Engineer: The target is the bacterial phosphinothricin acetyltransferase YwnH: MSSVVSIRHANRDELAAIVDIYNQSIPKRMATADVEPVSVSSRQAWFDSHHERRPLWVAVKENRVLGWCSLRDFYGRPAYDITAEVAVYIDRDWHGFGVAQYLLRHAINKAPSLGIQTLVAFVFAHNLPSIGLFQKNQFQVWGELPQLARLDKRYVDLTILGLPLNEHRANI

The starting binder is a nanobody: DVQLVESGGGLVQPGGSLRLSCAASESISKFKLMAWYRQGPGEQRELVAVIFSSGSTAYADSVKGRFTISRDNAKNMVYLLMSNLRPEDTAVYYCNRDVNSPWGQGTQVTVSS

Structure prediction before any mutation:
């Protein structure tokens, strides 16, 4: 059988798998600000908000979704349209196999052709696996926002990680 | 590029303690994050502890409660105090900053009787 992991745009019929992978991260209180599982129906609008310049990719092996990567608007105002937020989620059975690295490298390589000059990631400060992934890929810590979220009875800090995609950043 | 030099490793018995040091060639006060990584035999390098410029810290689950990261901006030093060491902590330990810098040689920690 094929041993190849490939990356492509997500199909709508994969939304259930995408939501399942996302929900796997909730109990650990590490990756997401959601504290209860989300439904597939509640994520239809989120899925539809993706498009050619703000893609949703899946990593696939033998028709199984192993993980996904989303690029979304940063802040949503026109001046920020050169900046995208990146998020990566991997099925728990595939942690440690380099799938997150593969997805993130794909996003970094594609983003310039999509009009994106900067990637940002929002990561809880205690989420060392995510911080490590982004640092390995040249993201820098641009900010620490103290006690921005409450998970159960615990206040948590949010880290902003950023990656400029252009070698040259002069004024136009 | 900043040069990072790790030291303080050695052979220690289970339950023992070690303090690792990381000397930087530039002021570390401008770095928003300093970190310790480790790489065991045949394993990939993993992030085990971070310290932000704010002084906030975070740890991998495998070392939480046993390791303490700290920094001394005046001396351009980052430290990792390791206590209650276990054989699975055996690794080469490396420090790095908020952007990938060239890795140093690391410092070997071996935990065995």
């Amino acid at each position: 059988m094929s041993s190849v992991v490939s990356i492509r745009h997500a199909n709508r019929d994969e939304l259930a798998a995408i939501v399942d992978i996302y929900n796997q991260s909730i109990p650990k209180r590490m990756a997401t600000a959601d504290v209860e599982p989300v439904s597939v129906s509640s994520r239809q609008a989120w899925f539809d908000s993706h498009h050619e310049r703000r893609p949703l990719w899946v990593a696939v092996k033998e028709n199984r979704v192993l993980g996904w990567c989303s690029l979304r608007d940063f802040y949503g105002r026109p001046a920020y349209d050169i900046t995208a937020e990146v998020a990566v989620y991997i099925d728990r059975d595939w942690h440690g196999f380099g799938v997150a690295q593969y997805l993130l490298r794909h996003a970094i390589n594609k983003a310039p052709s999509l009009g994106i000059q900067t990637l940002v990631a929002f990561v809880f400060a205690h989420n060392l696996p995510s911080i490590g992934l982004f640092q390995k890929n040249q993201f820098q810590v641009w900010g620490e926002l103290p006690q921005l979220a409450r998970l159960d009875k615990r206040y948590v800090d949010l880290t902003i990680l950023g990656l400029p995609l252009n070698e040259h950043r002069a004024n136009i | 590029d900043v040069q990072l030099v790790e030291s303080g490793g050695g052979l220690v018995q289970p339950g023992g303690s070690l303090r690792l040091s990381c000397a930087a060639s530039e002021s570390i006060s401008k770095f928003k994050l300093m970190a310790w990584y480790r790489q065991g035999p045949g394993e990939q390098r993993e992030l085990v502890a971070v310290i932000f410029s704010s002084g906030s810290t975070a740890y991998a689950d495998s070392v939480k409660g046993r390791f303490t990261i700290s920094r001394d901006n005046a001396k351009n030093m980052v430290y990792l105090l390791m206590s209650n060491l276990r054989p699975e902590d055996t690794a080469v330990y490396y420090c790095n900053r908020d952007v990938n810098s060239p890795w140093g040689q690391g410092t070997q920690v071996t935990v065995s009787s």

How does it sit?

Analyst: Every structure here is modelled, and every verdict on binding is a prediction from that model, not a measurement. Numbering runs sequentially along each chain.

The nanobody covers a target helix and the strands beside it. In CDR1, K32 and L33 rest on target V141. In CDR2, F52 lies across target A125, V141 and E144, S54 and S56 hydrogen-bond to E144, and V50 meets target L128. Framework L47 covers L128 and I131 on the helix, framework Y37 hydrogen-bonds to target Q135, and N100 in CDR3 touches target Q138.

Engineer: What does L33→F + D98→K do to the nanobody?

Analyst: Computed binding goes down. L33 normally sits against target V141, while D98 in CDR3 grazes target Q135 and Q140. The mutant has no reliable placement, so the effects of added bulk and reversed charge cannot be told apart.

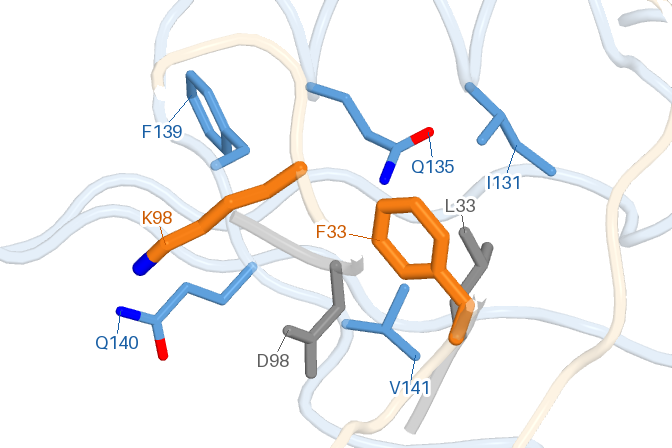
L33→F + D98→K overlaid on the earlier pose near target Q135 and V141, with old side chains gray, new ones orange and target residues blue. Only one of the repeated predictions is pictured each time, with dashes for its possible hydrogen bonds; the text counts only contacts that most of the models share.

Engineer: And S54→G + A58→S, both in CDR2?

Analyst: That pair is computed to be unfavorable. Glycine removes the hydroxyl that bonds to target E144, and serine adds a polar group where A58 skims target A125, H126 and L128. Either could matter, but the new contacts are uncertain.

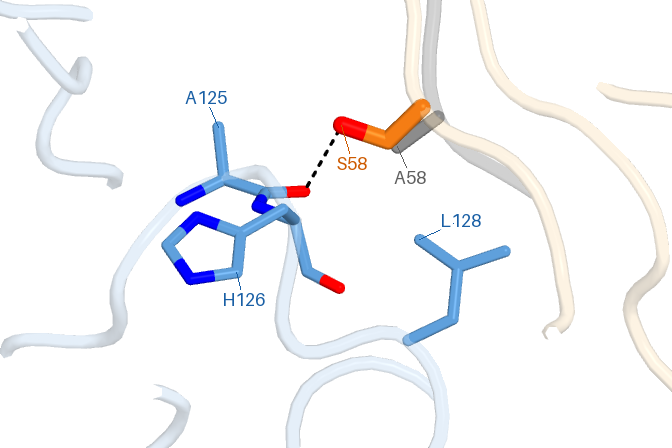
A58→S beside target A125, H126 and L128.

Engineer: What about S54→D + V99→I?

Analyst: Computed binding falls. Aspartate would put a negative charge next to target E144, so repulsion is plausible. Isoleucine enlarges a CDR3 residue that only brushes target Q135, Q138 and F139. There is no dependable pose to confirm either effect.

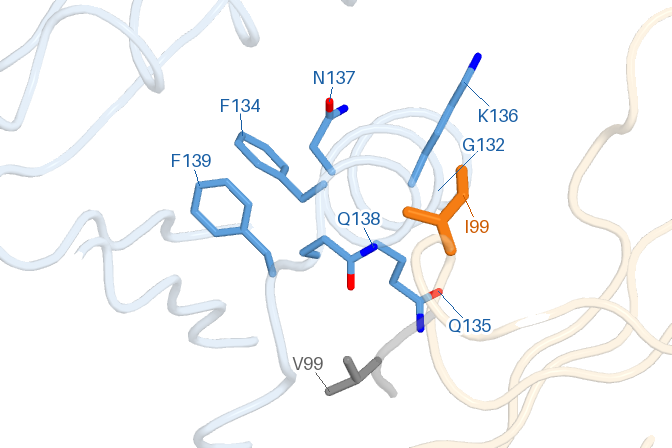
V99→I overlaid on the earlier pose near target Q135, Q138 and F139.

Engineer: How does L33→F + S54→I + D98→G fare?

Analyst: It lowers computed binding. The mutant brings a ring toward target V141, gives up the serine bond to target E144 and probably makes CDR3 more flexible. It cannot be placed with confidence, and no single substitution can take the blame.

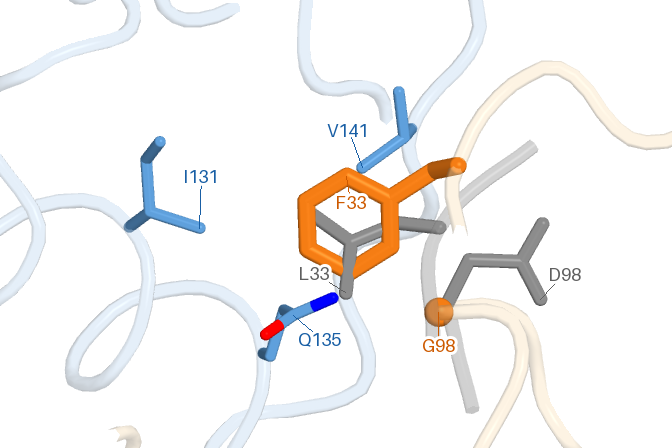
L33→F + D98→G with target I131, Q135 and V141.

Engineer: What happens with S54→F + N100→D?

Analyst: Computed binding is about level, so the start remains the running best. F54 trades the hydrogen bond for packing against target E144 and P146, while D100 keeps only a faint touch on target Q138. Binder F52 also gains contact with target I131 and T159. The serine's bond seems replaceable here, perhaps because new packing compensates.

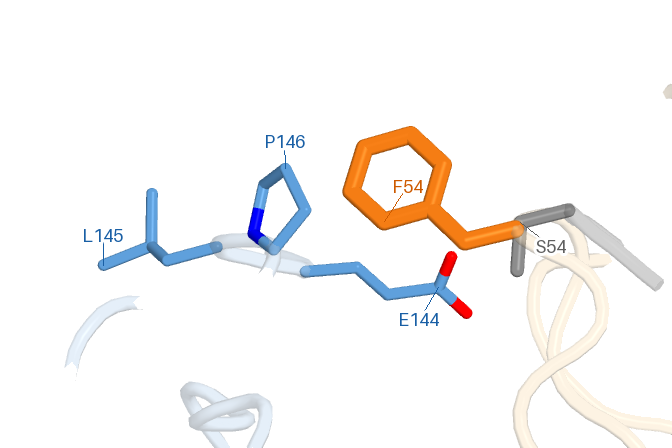
S54→F beside target E144, L145 and P146.

Engineer: And V50→G + F52→I + D98→Y?

Analyst: This mutant is computed to be unfavorable. It deletes the side chain on target L128, removes the ring over target A125, V141 and E144, and adds bulk in CDR3. Lost hydrophobic cover is a reasonable guess, though no clear pose emerges.

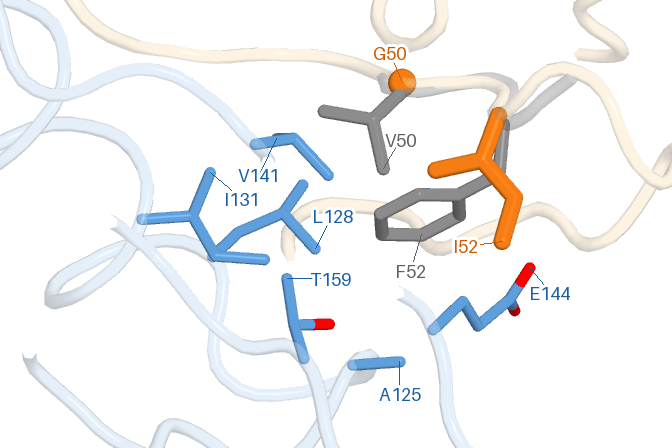
V50→G + F52→I overlaid on the earlier pose near target A125, L128, V141 and E144.

Engineer: What of K32→N + L33→Y + N100→Y?

Analyst: Down goes computed binding. Asparagine is shorter than the lysine that lies along target V141 and W142, and the tyrosines need more room at target V141 and Q138. With the mutant's position unresolved, the contacts do not identify a cause.

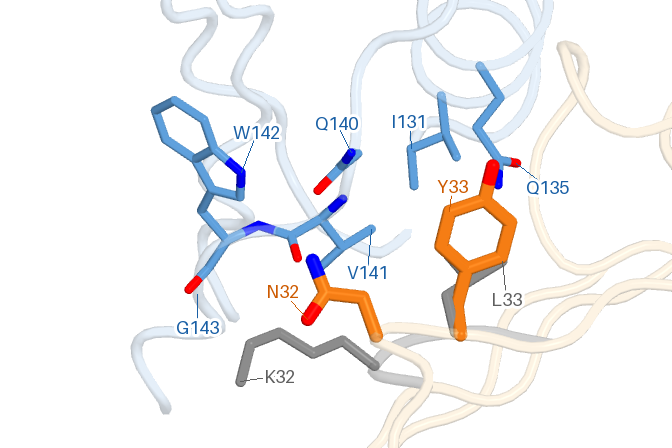
K32→N + L33→Y overlaid on the earlier pose near target Q135, V141 and W142.

Engineer: How about L33→E + F52→L?

Analyst: Computed binding drops. Both original residues touch target V141. A charge beside that nonpolar side chain, along with the loss of an aromatic face, may suit the patch poorly, although the model offers no trustworthy arrangement to inspect.

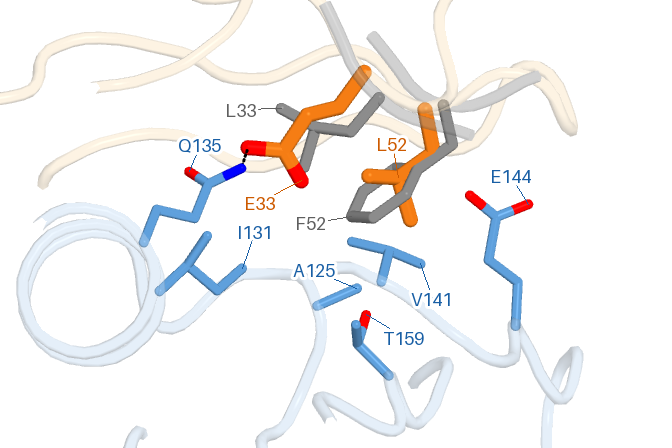
L33→E + F52→L with target A125, V141 and E144.

Engineer: And V50→T + D98→G?

Analyst: The combination is computed to be unfavorable, leaving the start as the running best. Threonine keeps valine's shape but brings a hydroxyl toward the hydrophobic target L128, and glycine may loosen CDR3. Both are inferences, since the mutant lacks a settled pose.

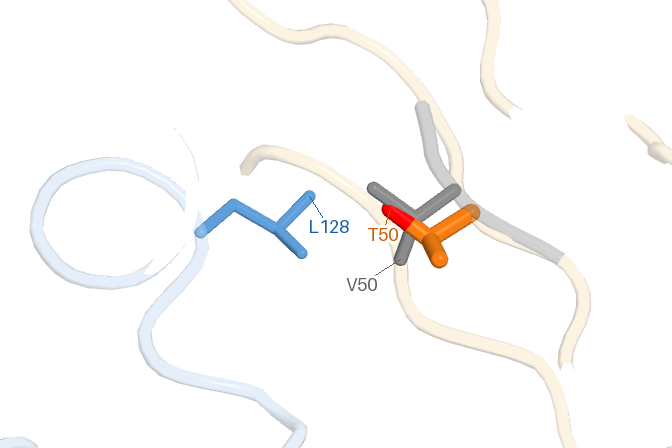
V50→T beside target L128.

Engineer: What does F52→Y + N100→Q give?

Analyst: Computed binding goes up, and this becomes the running best. Y52 still lies against target A125 and E144, though no longer V141, and adds hydrogen bonds to the A125 backbone and target T159. Tyrosine plausibly suits a spot with room for a ring and polar partners nearby. Q100 contacts target Q135 instead of Q138, and binder D98 gains a backbone-to-backbone bond with target V141. The credit belongs to the pair.

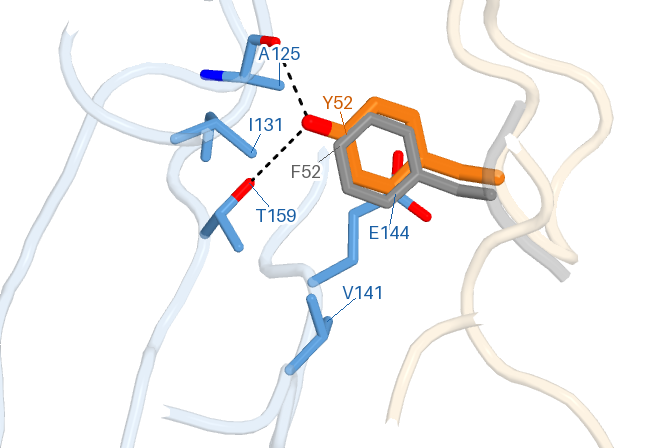
F52→Y among target A125, V141, E144 and T159.

Engineer: On that background, what about S56→M + V99→G?

Analyst: The pair is computed to be favorable and is carried forward. S56, which by now bonds to target D157, becomes a methionine resting on the target loop at A125 and H126. Position 99 gives up packing against target Q140 and just grazes Q135. Binder D98 loses its bond and packing with target V141, and Q100 its packing with Q135. Methionine's flexible, nonpolar reach may outweigh those losses, but the contacts alone do not explain the gain.

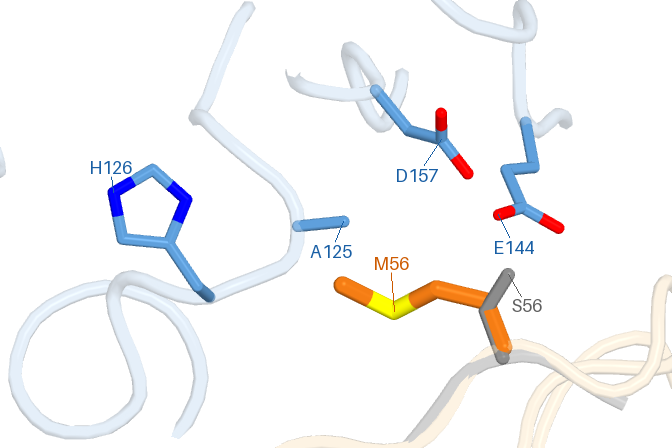
S56→M with target A125, H126, E144 and D157.

Engineer: And Y59→V + R97→N?

Analyst: Computed binding rises, making this the running best. Position 59 in CDR2 only skims target L128 with either side chain. In CDR3, R97 has no steady target contact, and N97 just reaches target Q135. So little changes at the interface that any benefit may be indirect, perhaps through loop shape.

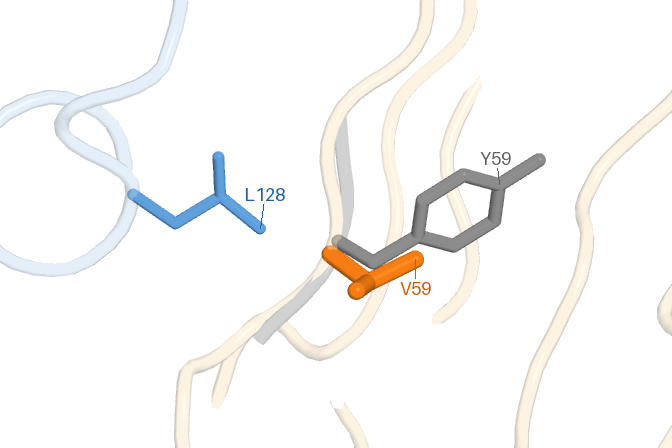
Y59→V near target L128.

Engineer: What comes of Y52→F + D98→L?

Analyst: Computed binding goes down sharply. The nanobody takes a different pose: F52 leaves target A125, E144 and T159 for target V5, G98, V99 and Y102, and binder L98 meets target R105 instead of brushing Q135, F139 and Q140. Losing the hydroxyl may weaken the original site's hold, but the starting design sits there with phenylalanine, so the leucine or the changed background probably matters too.

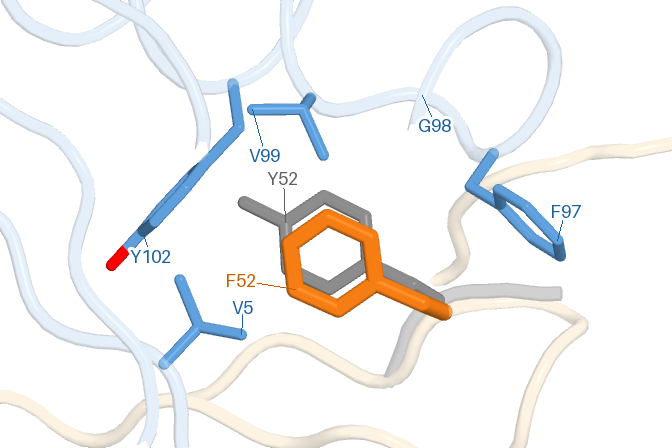
Y52→F with the earlier binder overlaid on the mutant's pose, near target V5, G98, V99 and Y102.

Engineer: And Y52→R + N97→L?

Analyst: That is computed to be strongly unfavorable. A flexible, charged chain replaces the ring fitted against target A125, E144 and T159, and leucine replaces an amide near target Q135. No convincing pose results, so nothing supports a salt bridge between arginine and E144.

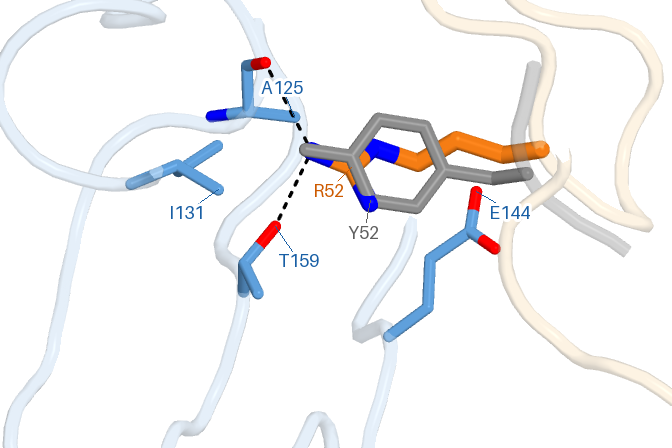
Y52→R with target A125, I131, E144 and T159.

Engineer: How does S54→N + D98→N compare?

Analyst: It falls far below the running best in computed binding. N54 bonds to target D157 in place of E144. N98 keeps a light touch on target Q135 but not F139 or Q140, and binder Y52 regains a bond to target T159 that the running best lacks. Leaving E144 may be costly, yet these modest shifts hardly account for so large a drop.

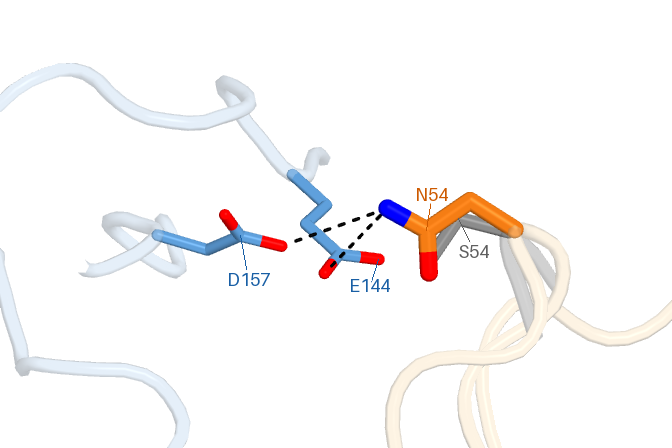
S54→N with target E144 and D157.

Engineer: What about L33→I + V50→I + D98→N?

Analyst: Computed binding goes up, and all three substitutions join the running best. I33 and I50 keep their target partners, V141 and L128, possibly fitting better through altered branching at 33 and an extra carbon at 50. N98 moves from light contact to a backbone hydrogen bond with target Q135. Binder Y52 also bonds to target T159, and Q100 to the backbone of target F139. Since D98→N appears in the previous mutant too, it clearly does not decide the outcome alone.

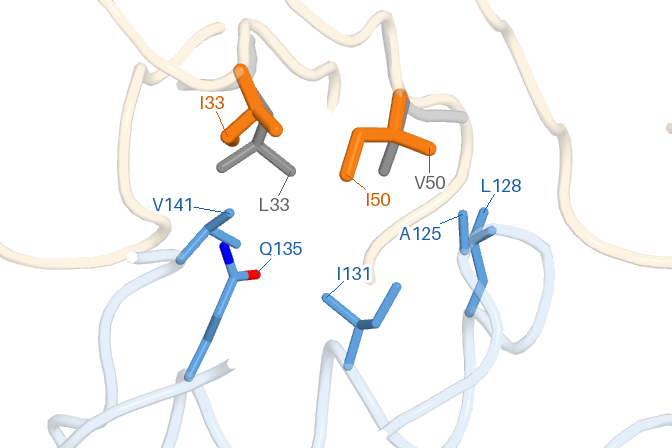
L33→I + V50→I with target L128, I131 and V141.

Engineer: And K32→R + I33→Y + V59→S?

Analyst: Computed binding drops steeply. R32 bonds to the backbone of target W142 and still touches V141 and W142, but loses lysine's contact with G143. Y33 stays on V141 and bonds to target Q135, while binder N98 loses its own bond to Q135. S59 only grazes target L128, as valine does. Tyrosine may compete with CDR3 for Q135, though nothing isolates that effect.

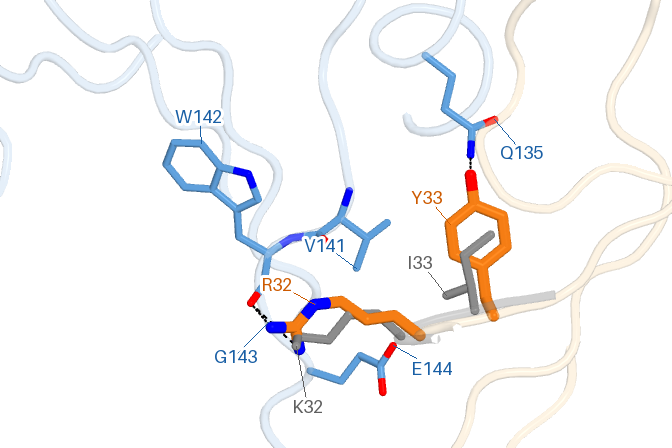
K32→R + I33→Y with target Q135, V141, W142 and G143.

Engineer: What does K32→R + I50→V do?

Analyst: It is computed to be very unfavorable. R32 keeps target V141, W142 and G143 and adds the W142 backbone bond, and V50 still meets target L128. The losses lie elsewhere: binder L47 leaves target G132, Y52 loses its bond to target T159, and N98 its bond to target Q135. Arginine is common to both of these large drops, which makes it suspect, but the smaller valine could also shift the fit.

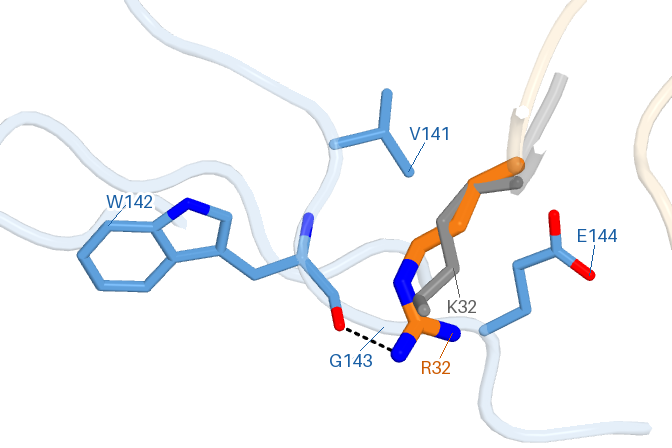
K32→R beside target V141, W142, G143 and E144.

Engineer: Which design is best overall?

Analyst: The one carrying L33→I + V50→I + F52→Y + S56→M + Y59→V + R97→N + D98→N + V99→G + N100→Q. Its predicted binding is far better than the start's, and its modelled interface is confident. Its sequence is: DVQLVESGGGLVQPGGSLRLSCAASESISKFKIMAWYRQGPGEQRELVAIIYSSGMTAVADSVKGRFTISRDNAKNMVYLLMSNLRPEDTAVYYCNNNGQSPWGQGTQVTVSS

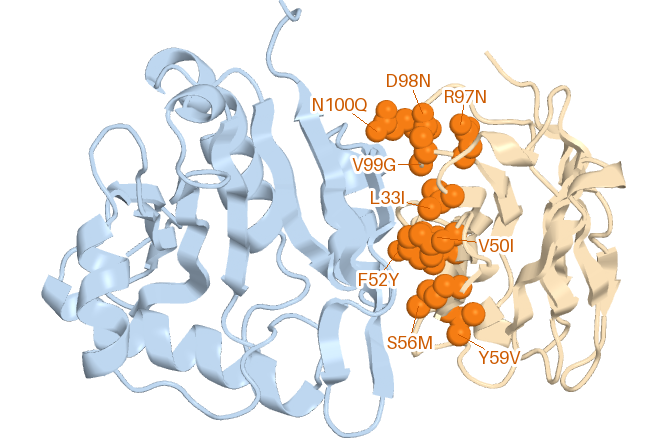
The final complex, with the target pale blue, the binder pale orange and side chains that differ from the start as orange spheres.

Engineer: So what does this target want from a binder?

Analyst: The predictions favor a nonpolar center bordered by hydrogen bonds. Aliphatic side chains supply the center: I33 on target V141, I50 on target L128, and L47 along the helix at L128, I131 and G132. Tyrosine at 52 combines packing with bonds to the target's A125 backbone and T159. Beside it, M56 and A58 cover target A125 and H126, while K32 lies along target V141 to G143.

Around the border, they favor neutral polar groups: S54 for target E144, Y37 and N98 for target Q135, framework Q44 for target K136, and Q100 for the backbone of target Q138 and F139.

They weigh against mutants with aromatic or acidic residues at 33, glycine or threonine at 50, no ring at 52, or arginine or asparagine at 32. At 54, only the mutant with phenylalanine, which keeps contact with E144, holds level. These substitutions all come in combinations, so each preference is tentative. An added hydrogen bond is best judged by whether the rest of the interface survives it.